# Tuning a minibinder against a LuxR-type regulator

The surface this binder covers joins an exposed beta strand to the side of a neighboring helix, with aromatic side chains set among charged ones. It belongs to a LuxR-type transcriptional regulator from Bacteroidota, and the sequence shown may be only one domain of that protein.

Target sequence: MTYTKDFFSFENSVGEIPKGSQEQALDYLEAIKAFSRATYKSIYVIDYQKRGFEYVSDNPLFLCGHTADEIKEMGYAFYFKYVIKSDLDLLIKINKVGFEFYDRIPLEERKEHTISYDFHIKNQEGKIILINQKLTPMFLTENGKIWKAVCIVSLSTERQAGNIKIYKKGNHKIFKYNLDGDFWKADEKIKLSSREKEILQLSIRGLTIKEIAESIYVSPDTVKFHRRKLFDKLEVTNISEAIMYATNNKLI

Starting minibinder, 85 residues: DDDDNIKYVYDILISVNSKLFQAEIIVYLDGNVLAKIFVGGEVFDLYLINGEPYYRFYPGGLNEEEVDVLYRLVEKVTEIIRAEQ

In silico complex, binder last:
Amino acid sequence: MTYTKDFFSFENSVGEIPKGSQEQALDYLEAIKAFSRATYKSIYVIDYQKRGFEYVSDNPLFLCGHTADEIKEMGYAFYFKYVIKSDLDLLIKINKVGFEFYDRIPLEERKEHTISYDFHIKNQEGKIILINQKLTPMFLTENGKIWKAVCIVSLSTERQAGNIKIYKKGNHKIFKYNLDGDFWKADEKIKLSSREKEILQLSIRGLTIKEIAESIYVSPDTVKFHRRKLFDKLEVTNISEAIMYATNNKLI
Amino acid sequence: DDDDNIKYVYDILISVNSKLFQAEIIVYLDGNVLAKIFVGGEVFDLYLINGEPYYRFYPGGLNEEEVDVLYRLVEKVTEIIRAEQ
Repeated sequence: MTYTKDFFSFENSVGEIPKGSQEQALDYLEAIKAFSRATYKSIYVIDYQKRGFEYVSDNPLFLCGHTADEIKEMGYAFYFKYVIKSDLDLLIKINKVGFEFYDRIPLEERKEHTISYDFHIKNQEGKIILINQKLTPMFLTENGKIWKAVCIVSLSTERQAGNIKIYKKGNHKIFKYNLDGDFWKADEKIKLSSREKEILQLSIRGLTIKEIAESIYVSPDTVKFHRRKLFDKLEVTNISEAIMYATNNKLI
Repeated sequence: DDDDNIKYVYDILISVNSKLFQAEIIVYLDGNVLAKIFVGGEVFDLYLINGEPYYRFYPGGLNEEEVDVLYRLVEKVTEIIRAEQ
């Protein structure tokens, strides 16, 4: 009946705003504007206290035929007007489960977590398009609730709405929300192939590249190729770092 | 041993009354399930044997209604895991 109330009454309560925050907010807007001018990204800022948008970039993807200022003034009404009705319930669910997740994150880590999800909008021409939104907290209240968040919008590569994920920079776990079961499932951001795991495990046992190649019936060059891919995936430069990283992150 | 009989292990977060609980869902080759739910630093073991729940005691901080919700969630998660694998 009233989706507006559900958007405004979800679990994220803004509480008290830090002193001097308004001047700090203006300074950050200049940085965001400069980044928006330097890139071809669709960016906007949600203000959960005002329940609207503090900034909207000029990239037309999110604008649905309006100017950025018009979308900014529209605020949360944008969602009710341009998100297809079947996805409005999805967005309400995402807000609920997303804020539940953030409440359990230690305060100092909250700004490092991003939520990503897909939903359909109806553009100016009436076309239904699927977009991806990545949302990261920028400012928290004194009690650690999300006050302002930056959103990056792009065309989705998926076929259906949802695809709800939360991840932290530098963490190899990703949490995926299962809408049918109403739970978050931990998964791995980085998946090692069977060959990469074999090579890593044999390296832990002290085998040389030649010995590994003999053990798995491939050439030494094939072992080096898989090691290179393994190092690139883990962003390490040698086998000792790869072993340490994989062991510490339970990739093996 | 129990490790030899394990088919799947999943780490999940289950919501009960707007609180997230970490759980490890262990699905055995025979279809039985053990859900290890972490509550207040303690582990609550919920077994599903032929679809029926078994447990020894309620963990601190959960009432009977919350345990019933956890059982239904574990059952539903198990069905989804089976269908996905």

All structures and binding effects here are computed, not measured, and each verdict reflects how a structure predictor rates the interface.

At the start, the binder's first strand pairs with the target through backbone hydrogen bonds, from Asp11 to target Ala186 and from Leu13 to target Trp184. Its second strand sets Leu20 against the target helix, while its own helix lies over target Phe183.

Each mutant is made from the best design so far, called the parent, and compared with it. All changes are in the binder, and target residues are labeled as such.

## The end of the binder helix

The first mutant changes Glu84 to Asn, and its predicted binding is probably indistinguishable from the parent's. Glu84, near the end of the helix, hydrogen bonds to target Asn178, whereas the shorter Asn finds no lasting partner. That bond appears to be dispensable, and the parent stays.

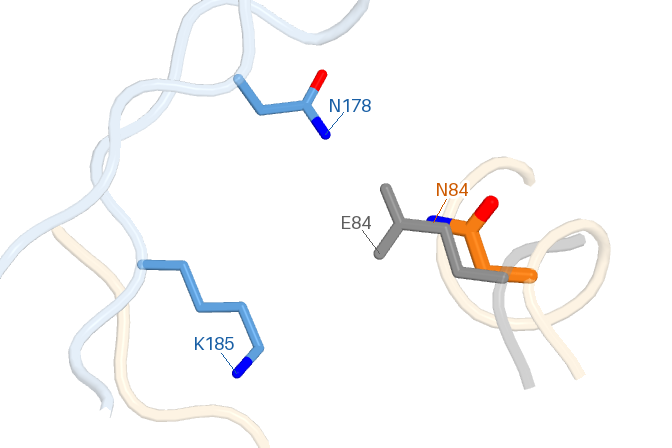
Glu84 to Asn near target Asn178 and Lys185, with the old side chain in gray, the new one in orange and target residues in blue. These views use one predicted model apiece and draw its polar contacts as dashes; a bond that most other predictions lack is treated as absent in the text.

## The binder strands and the aromatic patch

Changing Asp11 to Leu together with Ser18 to Ala is a non-event for predicted binding. On the first strand, Leu11 keeps the backbone bond to target Ala186 and trades a salt bridge with target Lys173 for packing against target Phe175. In the loop, Ala18 loses the serine's glancing contact with target Glu11 and Glu100. The binder shifts on the target, and neither change is kept.

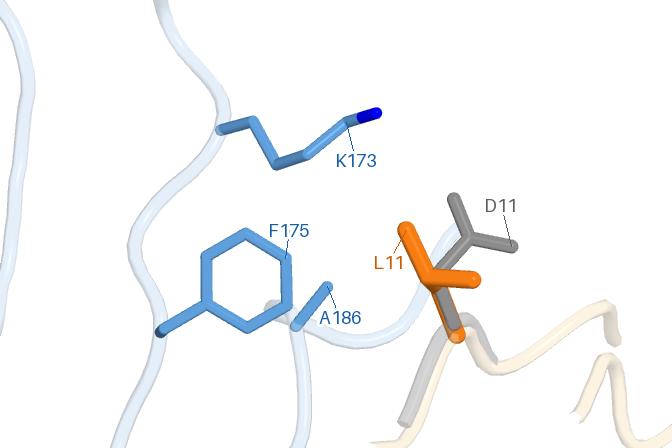
Asp11 to Leu beside target Lys173, Phe175 and Ala186, with the old binder laid onto the new pose.

In a word, the prediction for Leu20 to Arg with Lys76 to Asn is worse. In the parent, Leu20 nestles among target Glu100, Phe101, Arg104 and Trp184, while Lys76 on the helix hydrogen bonds to the backbone of target Asp180 and touches target Gly181. The mutant cannot be placed reliably on the target and is dropped. A positive charge plausibly fits poorly beside target Arg104, but either change could be responsible.

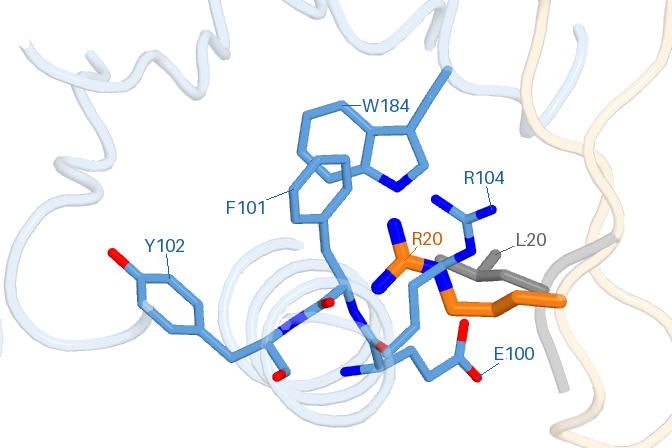
Leu20 to Arg laid onto the earlier pose, among target Glu100, Phe101, Tyr102, Arg104 and Trp184.

Relative to the parent, Leu20 to Gly is predicted to disfavor complex formation. Again no trustworthy docking emerges, and this time position 20 is the only change. Glycine has no side chain to cover target Phe101 and Trp184, which suggests that the leucine's nonpolar bulk helps seat the binder. Leu20 stays.

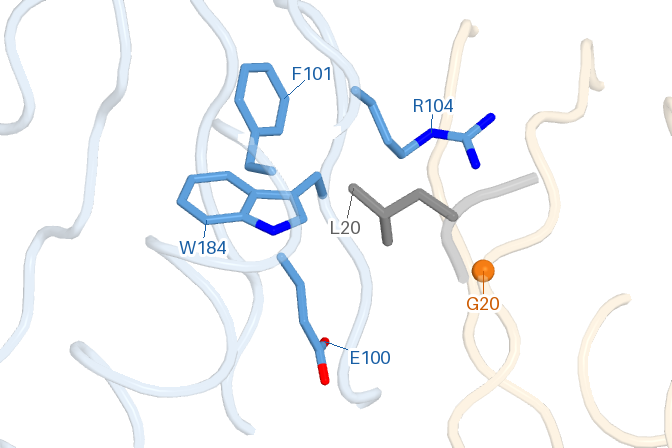
Leu20 to Gly, with target Glu100, Phe101, Arg104 and Trp184.

The computed effect of Tyr10 to Phe on binding is favorable. Tyr10, on the first strand, rests against target Lys185, and Phe only grazes it. The ring is preserved and the hydroxyl removed, but the contacts do not explain the gain. This mutant becomes the parent.

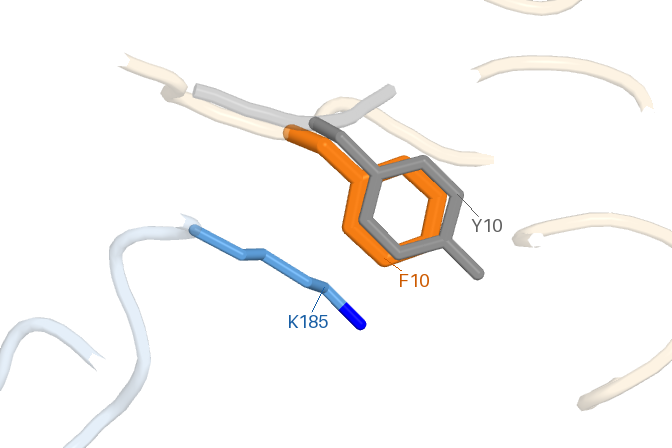
Tyr10 to Phe beside target Lys185.

The mutant combining Leu13 to Phe and Leu20 to Phe is predicted to preserve affinity. Phe13 retains the leucine's contacts with target Phe101, Phe175 and Trp184, backbone bond included. Phe20 lies against target Glu100 and Arg104 but loses a backbone hydrogen bond to that arginine. As the binder shifts, Ser15 lets go of target Glu100, and Asp3 reaches target Lys191, Ser193 and Lys233. Gains and losses may cancel, and both leucines stay.

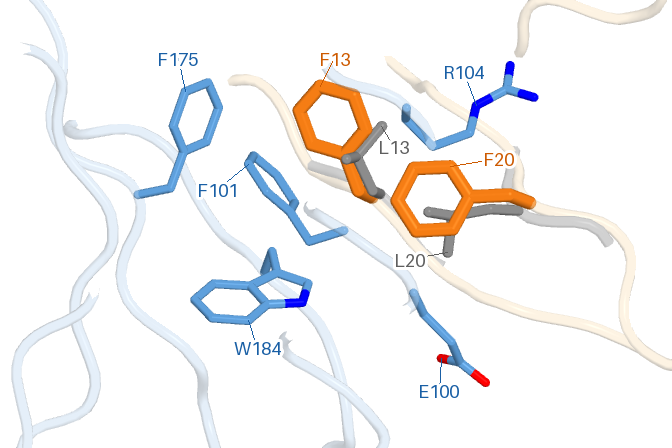
Leu13 to Phe and Leu20 to Phe among target Glu100, Phe101, Arg104, Phe175 and Trp184, with the old binder laid onto the new pose.

Asp11 to Thr is flagged by the prediction as probably tighter than the parent. The salt bridge to target Lys173 disappears, while Thr keeps the backbone bond to target Ala186 and also packs against it. The helix loses some contact with target Asp180 and Gly181. Threonine generally suits a beta strand better than aspartate does, which may matter more than an exposed charge pair. Thr11 is carried forward with Phe10.

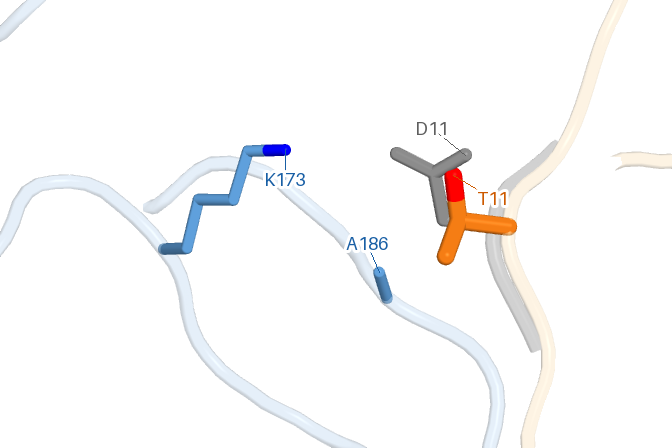
Asp11 to Thr, with target Lys173 and Ala186.

Leu20 to Phe, now on its own, reads as a large loss for predicted binding. Leucine touches target Glu100, Phe101, Arg104 and Trp184, but the ring reaches only the arginine. The binder moves, and Ser15 loses its bond to target Glu100. The ring seems a poor fit here, so Leu20 stays. Its earlier tolerance came alongside Phe13 and Asp11, suggesting that the cost depends on the surrounding sequence.

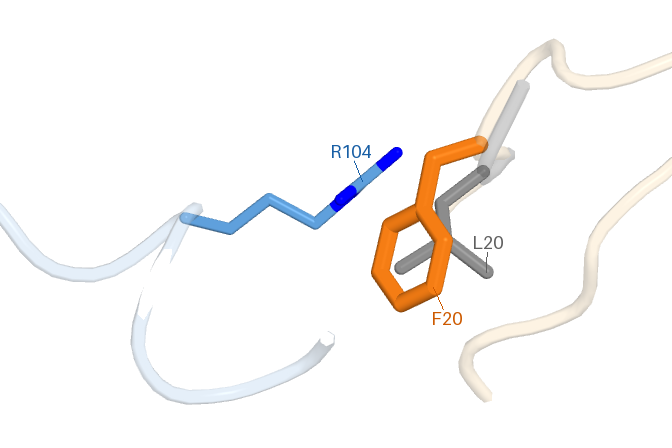
Leu20 to Phe beside target Arg104, with the old binder laid onto the new pose.

## The strand edge and the N-terminal loop

For Val9 to Ser with Gln22 to Glu, the short verdict on predicted binding is far better. Val9 has no stable target contact, whereas Ser9 extends the strand pairing through a backbone bond with target Lys189. On the second strand, Glu22 turns a hydrogen bond with target Arg104 into a salt bridge.

The binder also resettles. The Asp4 backbone now bonds to target Lys229 and Lys233, and Asn5 to target Lys229, while Thr11 stops packing against target Ala186 and Val77 and Ile81 leave target Phe183. Longer pairing and better charge matching could both contribute, but neither change is tested alone. Both enter the parent.

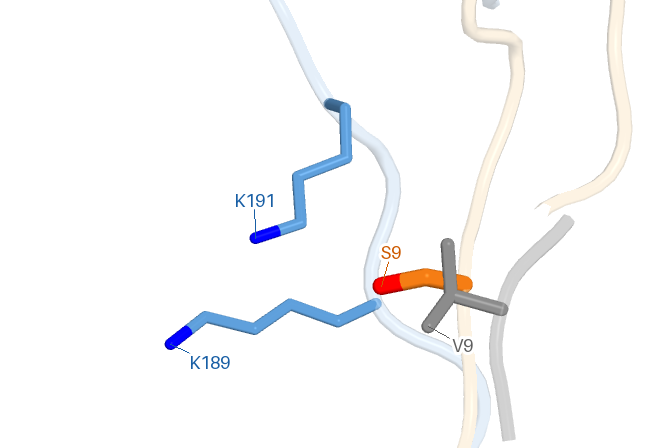
Val9 to Ser near target Lys189 and Lys191, with the old binder laid onto the new pose.

Compared with this parent, Asp3 to Gln with Tyr8 to Glu seems to disfavor the modelled complex. Asp3, in the N-terminal loop, contacts target Ser193 and Lys233, and Tyr8, on the first strand, lies against target Glu188 and Ile190. Neither replacement holds a contact, and the bonds from Asp4 and Asn5 to the target lysines vanish. Putting an acid near target Glu188 may be part of the cost. The pair is discarded.

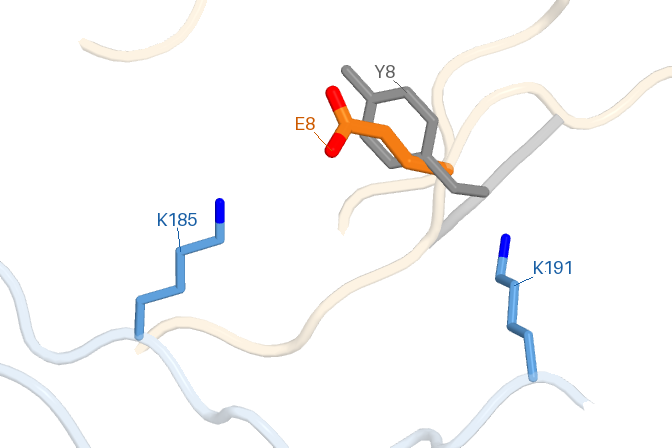
Tyr8 to Glu with target Lys185 and Lys191, the old binder laid onto the new pose.

## The helix face and the strand contacts

The predicted effect of Lys76 to Arg with Ile81 to Val is strongly detrimental. Lys76 in this parent hydrogen bonds to the backbone of target Gly181, while Arg merely brushes target Asp180. Val81 gains contact with target Phe183 and Lys185, and other helix residues also engage. However, Leu20 leaves target Phe101 and Trp184, and Tyr8 leaves target Glu188. The helix may be gaining at the strands' expense, and the parent stands.

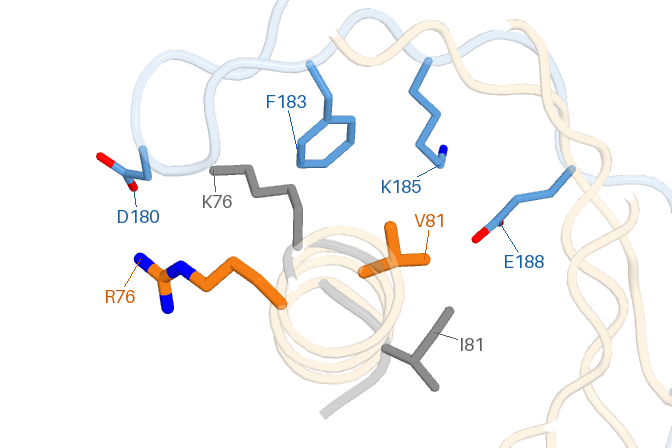
Lys76 to Arg and Ile81 to Val near target Asp180, Phe183, Lys185 and Glu188, with the old binder laid onto the new pose.

The mutant with Leu20 to Ile and Leu29 to Phe is predicted to lower affinity sharply. Ile20 still touches target Glu100 and Arg104 but misses target Phe101 and Trp184. In a loop, Leu29 lies against target Lys229, Asp232 and Lys233, and Phe keeps only the last. Lys7 also loses its backbone pairing with target Lys191. Both replacements are nonpolar, so shape is the likely issue at one site or both. Neither is kept.

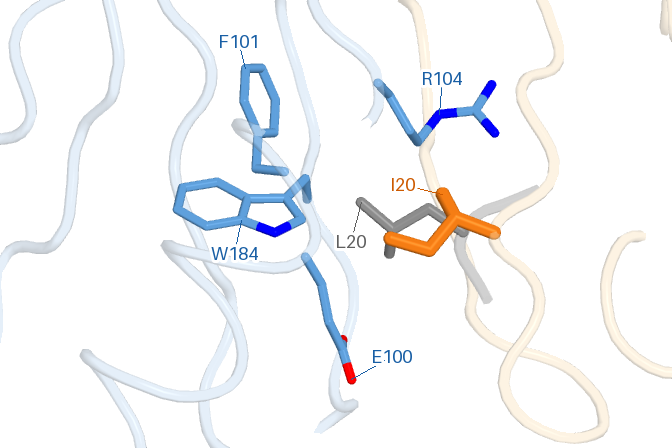
Leu20 to Ile among target Glu100, Phe101, Arg104 and Trp184.

Thr11 to Asp, which restores the starting residue, is flagged as probably far looser in the model. The salt bridge to target Lys173 returns, the backbone bond persists, and Val77 and Ile81 regain target Phe183. Yet Leu20 loses target Phe101 and Trp184, and Ser15 loses target Glu100. The charge pair apparently cannot make up for poorer seating elsewhere, so Thr11 stays.

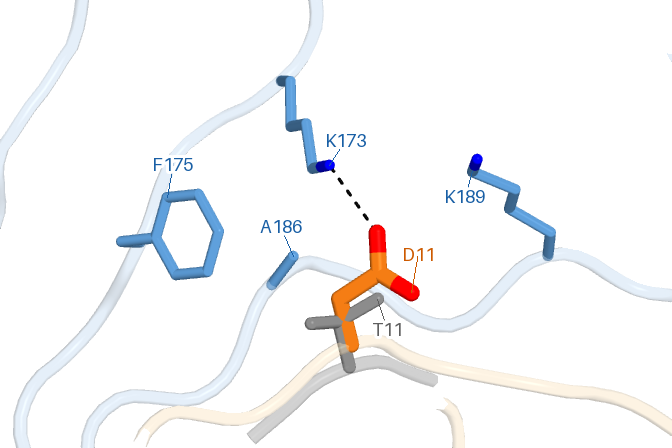
Thr11 to Asp, with target Lys173, Phe175, Ala186 and Lys189.

Ile80 to Val amounts to a large loss for computed binding. The smaller helix residue still meets target Phe183 and adds target Asp180, while Lys76 swaps its bond to the backbone of target Gly181 for a salt bridge with target Asp182. Farther away, Leu20 parts from target Trp184 and Asp4 loses its bond to target Lys233. Isoleucine may act as a spacer that positions the rest of the binder, and it is retained.

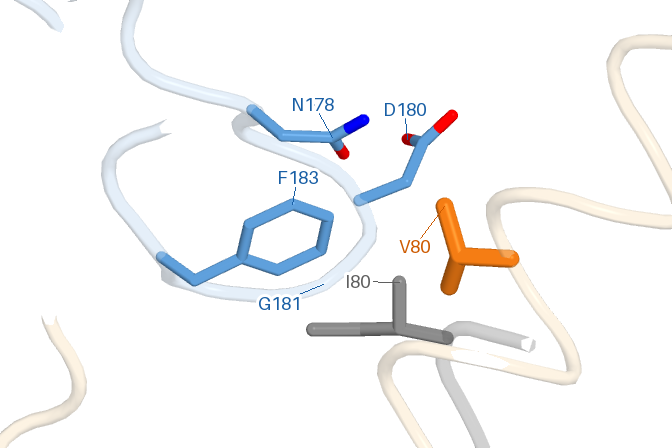
Ile80 to Val near target Asn178, Asp180, Gly181 and Phe183, with the old binder laid onto the new pose.

## The N-terminal loop and the first strand

One word covers the prediction for Asp4 to Tyr: neutral. The aspartate's hydrogen bonds to target Ser193 and Lys229 give way to packing against target Phe225, His226 and Lys229, while the backbone bond to target Lys233 survives. This looks like an even exchange of polar contact for ring packing, and the parent keeps Asp4.

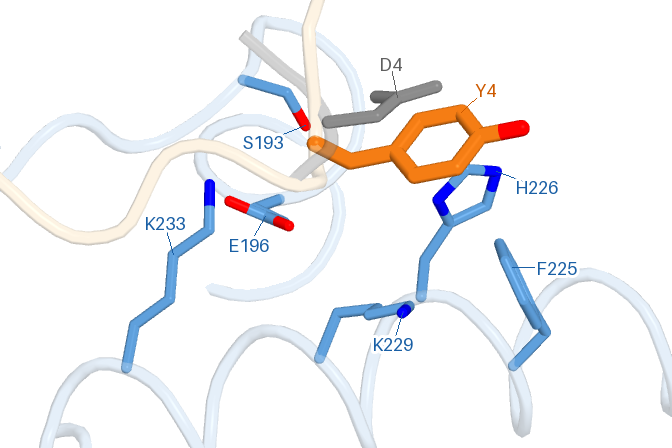
Asp4 to Tyr among target Ser193, Glu196, Phe225, His226, Lys229 and Lys233.

Relative to the parent, Thr11 to Ser is expected to leave complex formation about the same. Serine keeps the backbone bond to target Ala186 but no longer touches target Phe175. Neither that contact nor threonine's branching seems essential, which points to a small, uncharged hydroxyl side chain as the useful feature. Thr11 remains.

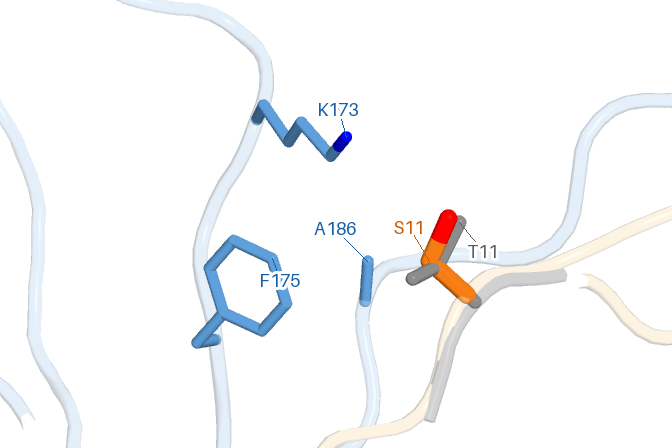
Thr11 to Ser, with target Lys173, Phe175 and Ala186.

## The whole interface

The best design carries Val9 to Ser, Tyr10 to Phe, Asp11 to Thr and Gln22 to Glu. Its predicted binding is far better than that of the starting design, and its interface is modelled with confidence.

Final sequence: DDDDNIKYSFTILISVNSKLFEAEIIVYLDGNVLAKIFVGGEVFDLYLINGEPYYRFYPGGLNEEEVDVLYRLVEKVTEIIRAEQ

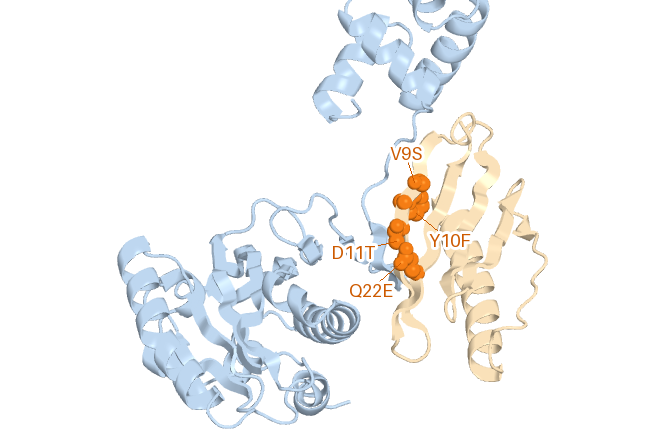
The final complex, with the target in pale blue, the binder in pale orange and side chains that differ from the start as orange spheres.

The predictions favor a binder strand whose backbone pairs along the target, with positions 7, 9, 11 and 13 meeting target Lys191, Lys189, Ala186 and Trp184. They prefer Phe to Tyr at position 10 and a small, neutral Thr or Ser at 11. Ser9 and Glu22 are favored as a pair, with the acid facing target Arg104. Position 4 accepts either Asp or Tyr, and position 84 tolerates Asn.

For nonpolar packing, they favor leucines at 13 and 20 over target Phe101 and Trp184, and Ile80 against target Phe183. The single changes to avoid are Gly or Phe at 20, Asp at 11 and Val at 80. Keeping Asp3, Tyr8, Leu29, Lys76 and Ile81 is prudent, although that evidence comes only from paired changes. Above all, the predictions disfavor mutants that gain helix contacts or salt bridges while Leu20 slips off the target's aromatic patch.